The target was the Actinomycetes lipoprotein LppU: MRALLVAFATTVAAGLLTGCSSSTPATELVVGDCVQMGGPPDRPEAAEAPCGSAESNYKVVAVFSGSADTAEECPSDVDSYYSMRGSFSDSRTTVCLDIDWVVGGCMSIDTKSGSDPVRVDCGDAQAPRRQRATQILTDVANADQCASGVGYPYEERAFTVCVEDVA

The starting design was an 89-residue minibinder: GLYDLGNPEPVTYSDEEFLSLVKKYYPDLPFVYETLKRVVEELKDGEAVEVQFLMLNKKGNLVVIRFNLIREGDSVLSQGNFIIILRPQ

Here is the predicted structure of the unmutated complex.
Amino acid sequence: MRALLVAFATTVAAGLLTGCSSSTPATELVVGDCVQMGGPPDRPEAAEAPCGSAESNYKVVAVFSGSADTAEECPSDVDSYYSMRGSFSDSRTTVCLDIDWVVGGCMSIDTKSGSDPVRVDCGDAQAPRRQRATQILTDVANADQCASGVGYPYEERAFTVCVEDVA
Amino acid sequence: GLYDLGNPEPVTYSDEEFLSLVKKYYPDLPFVYETLKRVVEELKDGEAVEVQFLMLNKKGNLVVIRFNLIREGDSVLSQGNFIIILRPQ
Repeated sequence: MRALLVAFATTVAAGLLTGCSSSTPATELVVGDCVQMGGPPDRPEAAEAPCGSAESNYKVVAVFSGSADTAEECPSDVDSYYSMRGSFSDSRTTVCLDIDWVVGGCMSIDTKSGSDPVRVDCGDAQAPRRQRATQILTDVANADQCASGVGYPYEERAFTVCVEDVA
Repeated sequence: GLYDLGNPEPVTYSDEEFLSLVKKYYPDLPFVYETLKRVVEELKDGEAVEVQFLMLNKKGNLVVIRFNLIREGDSVLSQGNFIIILRPQ
């Protein structure tokens, strides 16, 4: 079984354990809240962010708490999720996430790299792979009705976000 | 951050209790056990350390296991998290 890659990051800090005073724990998120997911590859970070803001890249679409295996309860078409628990706890919280699409707004998205999407100005020529959300189609899980012919279908929940590439 | 579980109270363990729990909850990760064993053996009284493990699970999701440890005499004060992140397809 070679699908598991073991990597280490250690920090040497002589001092007290510290918490972030502005943190919102995952157990307090509700459907409709937005977050910023990012940070360097060796120290991923997440924080609550106002929906539609420059900081926000994901929106919470479901939250599950309980014993193990709650990650399987997300809709199969979510854009991302995370689960967390204490190191020696059986209690787990799973947060199910879609990209925080704003019609008329742009995201820099590289689906091949697995990097988190980044909200950008549509005119930011320095941002790669910019896509403008043009429409959200309800009850349609394909991009055929998008003017550009390009979109992100959400098959289980039956909607599509139409996008266009920005030159 | 959102990866915290509501600022849970740190818990104090003996070294043996701590390492026993690491084996119980991470039985398929001997590198985690061996690293934490070395860390607790070398941790000086009052010294604090953060130990973080980053890996990919079988589904390709990022797994982060983080411990914050403080040596308190013969005991270790511990707080940690286990996080799974599914990257966009």

In the starting model, the binder's fourth strand paired with the target's backbone from Tyr81 to Ser87. Its first helix gathered around target Phe88, its second and third strands faced target Asp42, Arg43 and Pro44, and its N-terminal loop lay against a patch including target Leu29, Val35 and Ala46. All structures and outcomes here were computed, with a predicted interface score rather than an experiment deciding each comparison.

## Mutant 1: I84K

I84K ranked far lower than the starting design, which remained the baseline. Ile84, in the binder's fourth strand, had packed on target Tyr81 and shared a backbone hydrogen bond with target Ser83. The mutant could not be placed on the target with confidence, so its contacts were unknown. A charge was probably poorly tolerated at this hydrophobic contact.

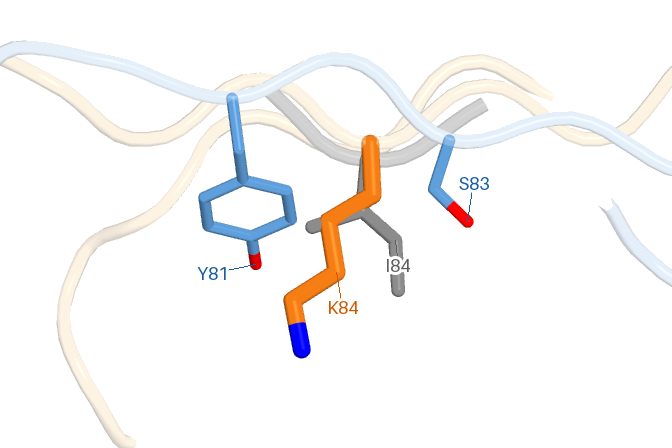
I84K beside target Tyr81 and Ser83, with the old side chain gray, the new one orange and target residues blue. Each close-up shows one of several predicted models, with close polar atoms joined by dashes; a bond that most other predictions lack is treated as absent in the text.

## Mutant 2: F82I

F82I, in the same strand, ranked about level with the baseline. Like phenylalanine, isoleucine paired with the backbone of target Arg85 and packed against that residue, suggesting that the ring was dispensable. Phe82 was retained.

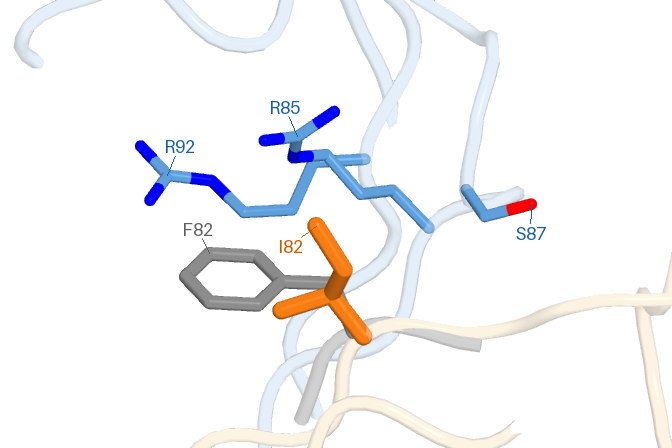
F82I with target Arg85, Ser87 and Arg92.

## Mutant 3: Q52V

With Q52V, in the second strand, the modelled interaction became much stronger. Glutamine had hydrogen-bonded to the backbone of target Asp42, whereas valine packed against that residue. Binder Leu54 also gained contact with target Pro41, and binder Tyr25 a hydrogen bond to target Asp90, although binder Leu62 left target Pro44. Valine is compact, favors strands and is easy to remove from water, which may have outweighed the lost bond. This mutant became the baseline.

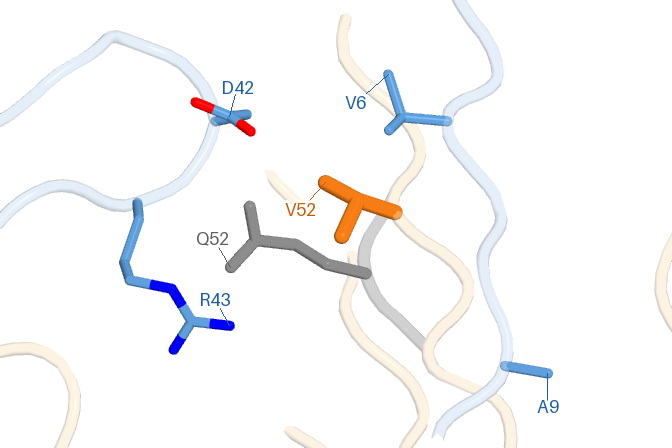
Q52V with target Val6, Ala9, Asp42 and Arg43.

## Mutant 4: N81K

N81K was inferior to the new baseline by the score and was dropped. Asn81, in the binder's fourth strand, had rested on target Met84, but lysine only grazed the target from Met84 to Ser87. Binder Leu5 also lost contact with that methionine. The longer, charged side chain seemed to fit less well there.

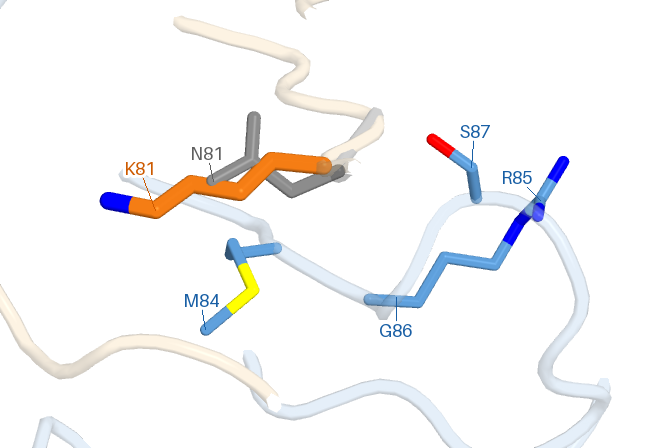
N81K with target Met84, Arg85, Gly86 and Ser87.

## Mutant 5: F82L

F82L left the ranking essentially unchanged, and the baseline stood. Leucine kept the backbone bond and packing with target Arg85 but lacked the contact with target Arg92 that phenylalanine made in this baseline. That contact apparently contributed little.

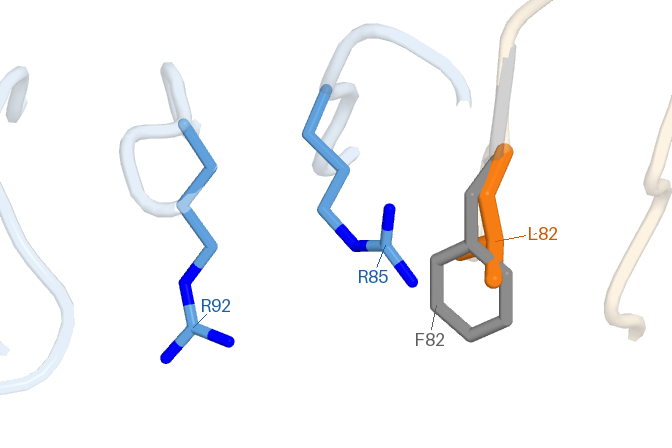
F82L with target Arg85 and Arg92.

## Mutant 6: P88D

P88D made the modelled interaction much weaker and was rejected. In the binder's C-terminal loop, proline had nestled against target Tyr58, Asp79 and Pro117, whereas aspartate found no consistent partner. The mutation removed a rigid, nonpolar ring and introduced a negative charge near target Asp79, and either change could have contributed.

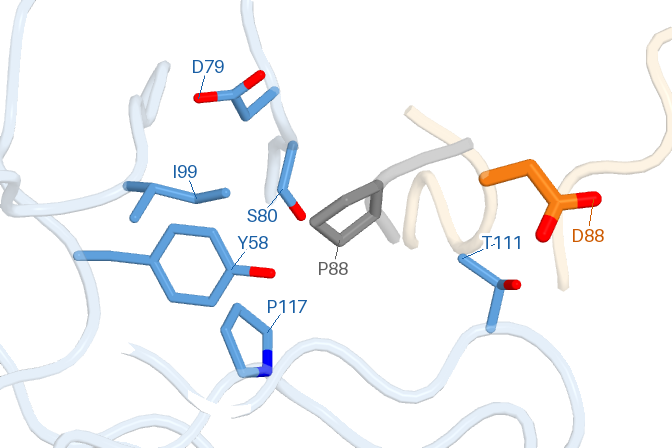
P88D with target Tyr58, Asp79, Ile99 and Pro117.

## Mutant 7: R87S

R87S, in the same loop, ranked lower and was not kept. Arginine had packed on target Asp116 and formed a salt bridge with it, while the short, neutral serine made no lasting contact. The bridge from binder Lys59 to target Glu72 also disappeared, so lost charge pairing was a likely cause.

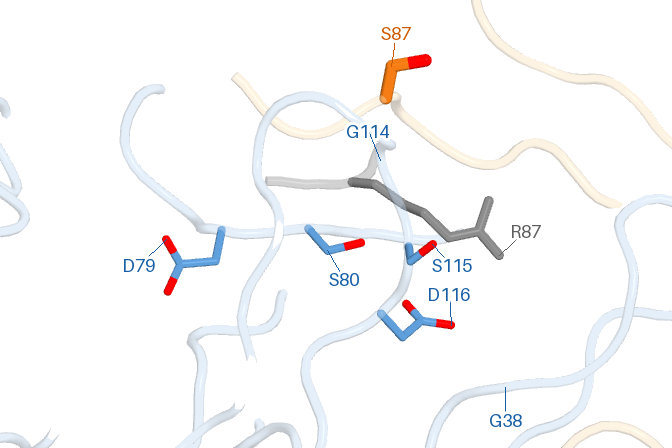
R87S with target Gly114, Ser115 and Asp116.

## Mutant 8: L86F

By the score, L86F was comparable to the baseline, which was retained. At the end of the fourth strand, both residues packed on target Tyr81 and used their backbones to hydrogen-bond with target Ser80 and Tyr81. Phenylalanine also spread onto target Asp79 and Ser80, without evident benefit.

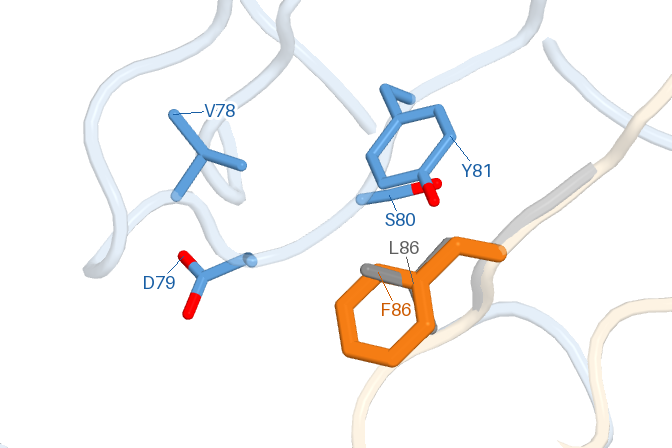
L86F with target Val78, Asp79, Ser80 and Tyr81.

## Mutant 9: R66W

R66W, in the third strand, was far inferior by the score and was discarded. Arginine had sat near the like charge of target Arg43, but it also packed on that residue and hydrogen-bonded to the backbone of target Asp42. Tryptophan lost these contacts, and its backbone bonded to target Ser87 instead. Arginine's interactions were probably worth more than any repulsion, or the bulky ring was hard to accommodate.

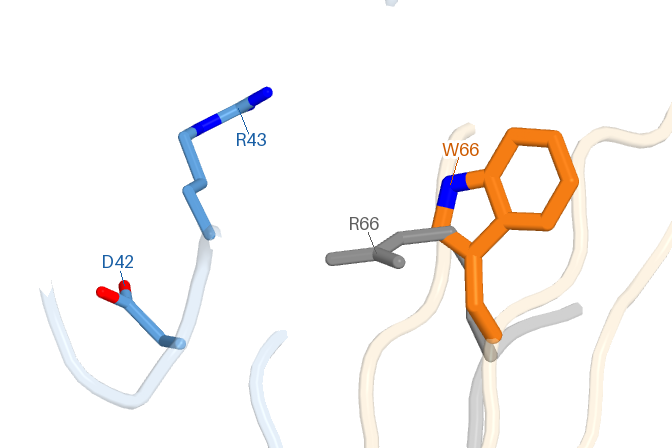
R66W with target Asp42 and Arg43.

## Mutant 10: G6D

The modelled interaction held about steady with G6D, which was not adopted. Glycine, in the N-terminal loop, had only brushed target Met84. Aspartate packed on target Met84 and Ala26 and hydrogen-bonded to the latter's backbone. Packing lost elsewhere, on target Pro41 and Tyr82, may have offset these gains.

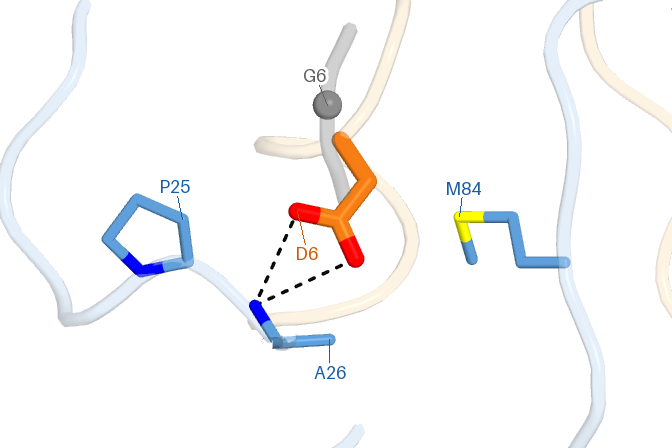
G6D with target Pro25, Ala26 and Met84.

## Mutant 11: F82M

F82M ranked alongside the baseline and did not replace it. Like leucine, methionine gave up target Arg92 while preserving the backbone bond and packing with target Arg85. A flexible hydrophobic chain appeared to serve as well as a ring.

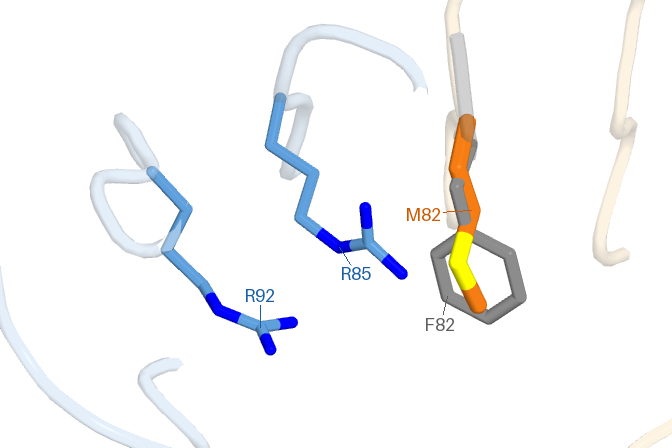
F82M with target Arg85 and Arg92.

## Mutant 12: V52E

V52E ranked far lower, so valine stayed. Where valine had packed on target Asp42, glutamate brought a like charge close to it, and a new backbone bond with target Phe8 did not compensate. The contact with target Pro41 and hydrogen bond to target Asp90 that had accompanied Q52V were lost. With glutamine also inferior, the position seemed to prefer a compact nonpolar residue, and repulsion probably added to glutamate's cost.

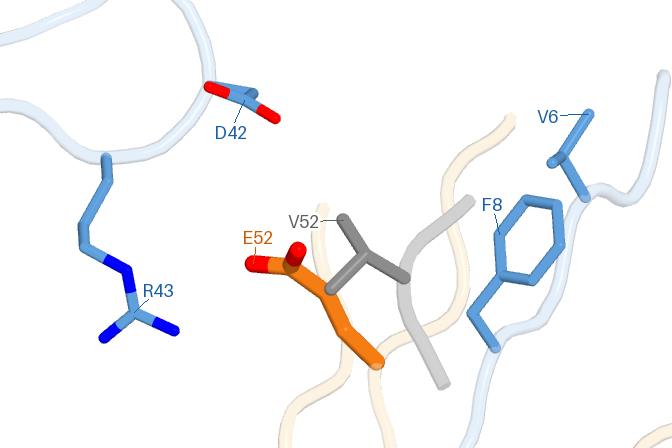
V52E with target Val6, Phe8, Asp42 and Arg43.

## Mutant 13: Y3I

Y3I was superior by the score. Tyrosine had lain on target Pro44 and Glu45, with its backbone bonded to target Tyr82. Isoleucine instead settled among target Ala26, Leu29, Val35, Ala46, Ala47 and Glu48, pairing with the backbone of Ala46. The N-terminal loop shifted with it, adding backbone bonds from binder Gly1 to target Glu48 and from binder Leu2 to target Thr24. A branched aliphatic side chain plausibly suited this largely nonpolar patch. Y3I joined Q52V in the baseline.

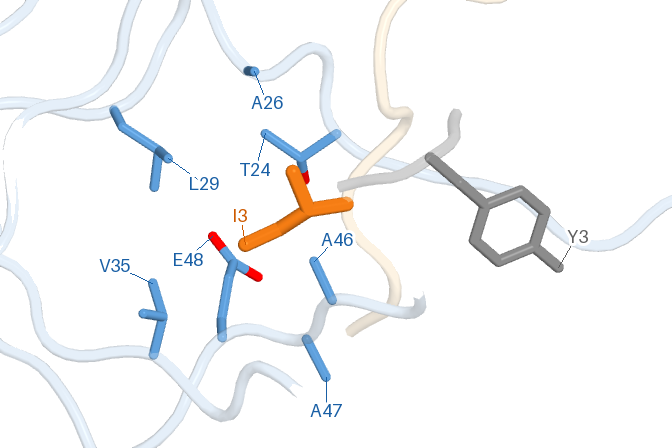
Y3I, with the old binder laid onto the new pose, beside target Ala26, Leu29, Val35, Ala46, Ala47 and Glu48.

## Mutant 14: A48L

A48L made no appreciable difference to the ranking and was not carried forward. Alanine, in the second strand, had touched target Val12. Leucine kept that contact, added a backbone bond there and reached target Ala14, while binder Phe53 lost its packing on target Leu5. The gains and loss may have cancelled.

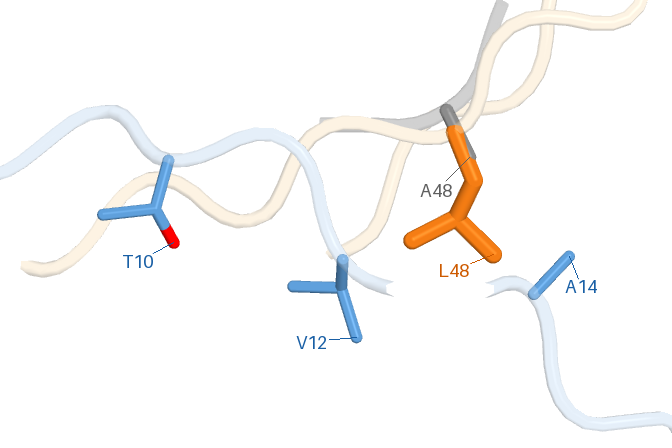
A48L with target Thr10, Val12 and Ala14.

## Mutant 15: F82Y

F82Y was about equal by the score, leaving the baseline in place. Tyrosine maintained both interactions with target Arg85 and added packing on target Arg92. Every residue tried here preserved the Arg85 contacts, which probably explained the position's tolerance.

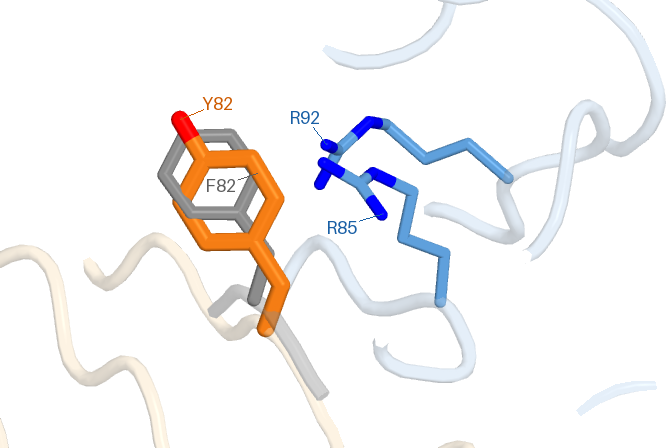
F82Y with target Arg85 and Arg92.

## Mutant 16: R87K

R87K left the modelled interaction about as strong as before, and arginine was retained. Lysine lost the contacts with target Gly114 and Ser115 and hydrogen-bonded to target Tyr82, but it preserved the salt bridge with target Asp116. Set beside R87S, this suggested that a long, positively charged side chain was what mattered.

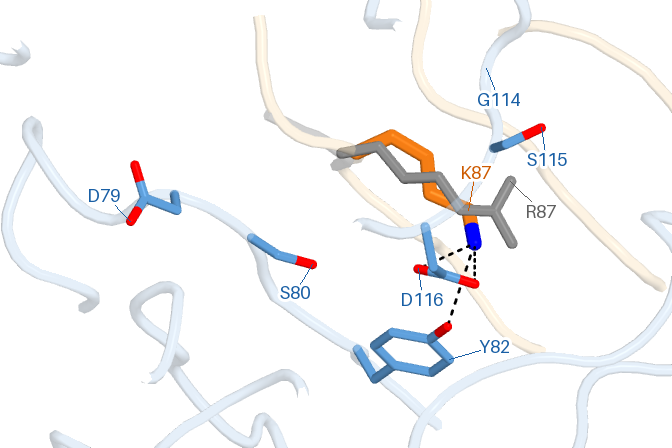
R87K with target Tyr82, Gly114, Ser115 and Asp116.

## Mutant 17: F53L

F53L, in the second strand, weakened the modelled interaction and was set aside. Both side chains packed on target Leu5, so the contacts did not explain the difference. The larger ring may have filled the space better or supported the binder's own fold.

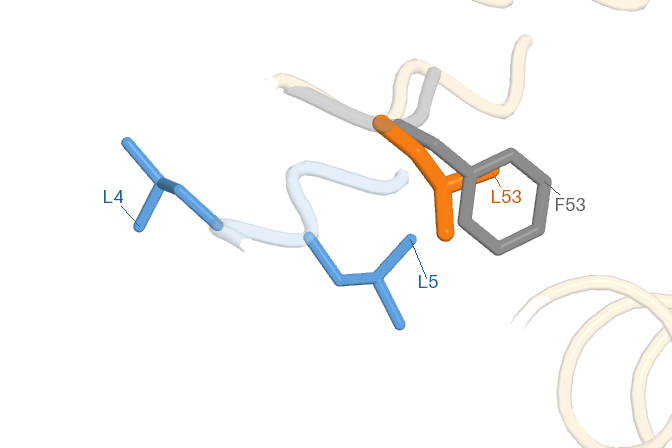
F53L with target Leu4 and Leu5.

## Mutant 18: L2M

L2M ranked about the same as the baseline and was not taken up. In the shifted N-terminal loop, methionine reproduced leucine's packing on target Ser23 and its backbone bond with target Thr24, consistent with a conservative exchange.

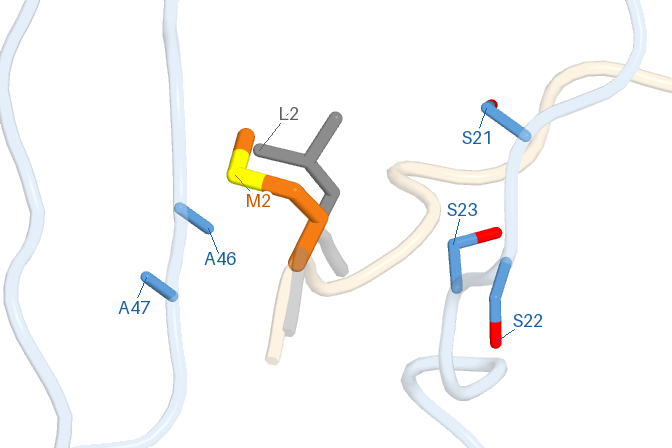
L2M with target Ser21, Ser22, Ser23, Ala46 and Ala47.

## The resulting design

The best design was mutant 13, which carried Q52V and Y3I and ranked far higher than the start: GLIDLGNPEPVTYSDEEFLSLVKKYYPDLPFVYETLKRVVEELKDGEAVEVVFLMLNKKGNLVVIRFNLIREGDSVLSQGNFIIILRPQ

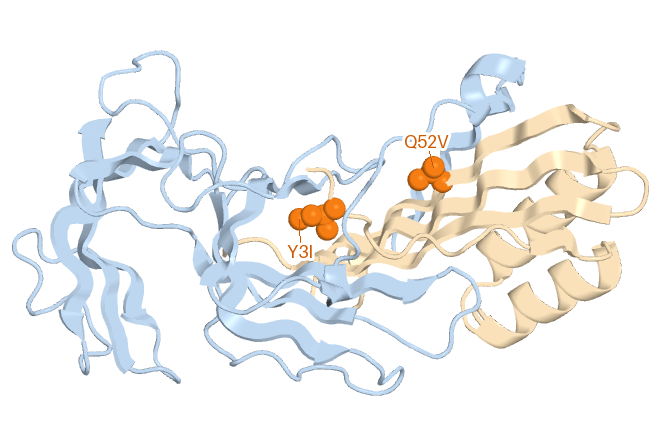
The whole final complex, with the target pale blue, the binder pale orange and the changed side chains, Ile3 and Val52, as orange spheres.

Its confidently predicted interface rested on backbone pairing through binder Gly80, Phe82, Ile84 and Leu86, and on a cluster around target Phe88 that included binder Phe18, Leu21, Val22 and Tyr25 and was never mutated. On this framework, the predictions favored a branched aliphatic residue at binder position 3, for the patch around target Leu29 and Val35, and a compact nonpolar one at 52, against target Asp42. They also favored keeping the binder's Phe53, Arg66, Asn81, Ile84 and Pro88, each tested against a single alternative, and a long positive side chain at 87 to meet target Asp116.

Binder positions 2, 82 and 86 accepted the other hydrophobic or aromatic residues tried, and position 6 accepted aspartate, all without clear gain. The predictions disfavored lysine at binder positions 81 and 84, an acidic residue at 52 or 88, tryptophan at 66, leucine at 53 and loss of the positive side chain at 87.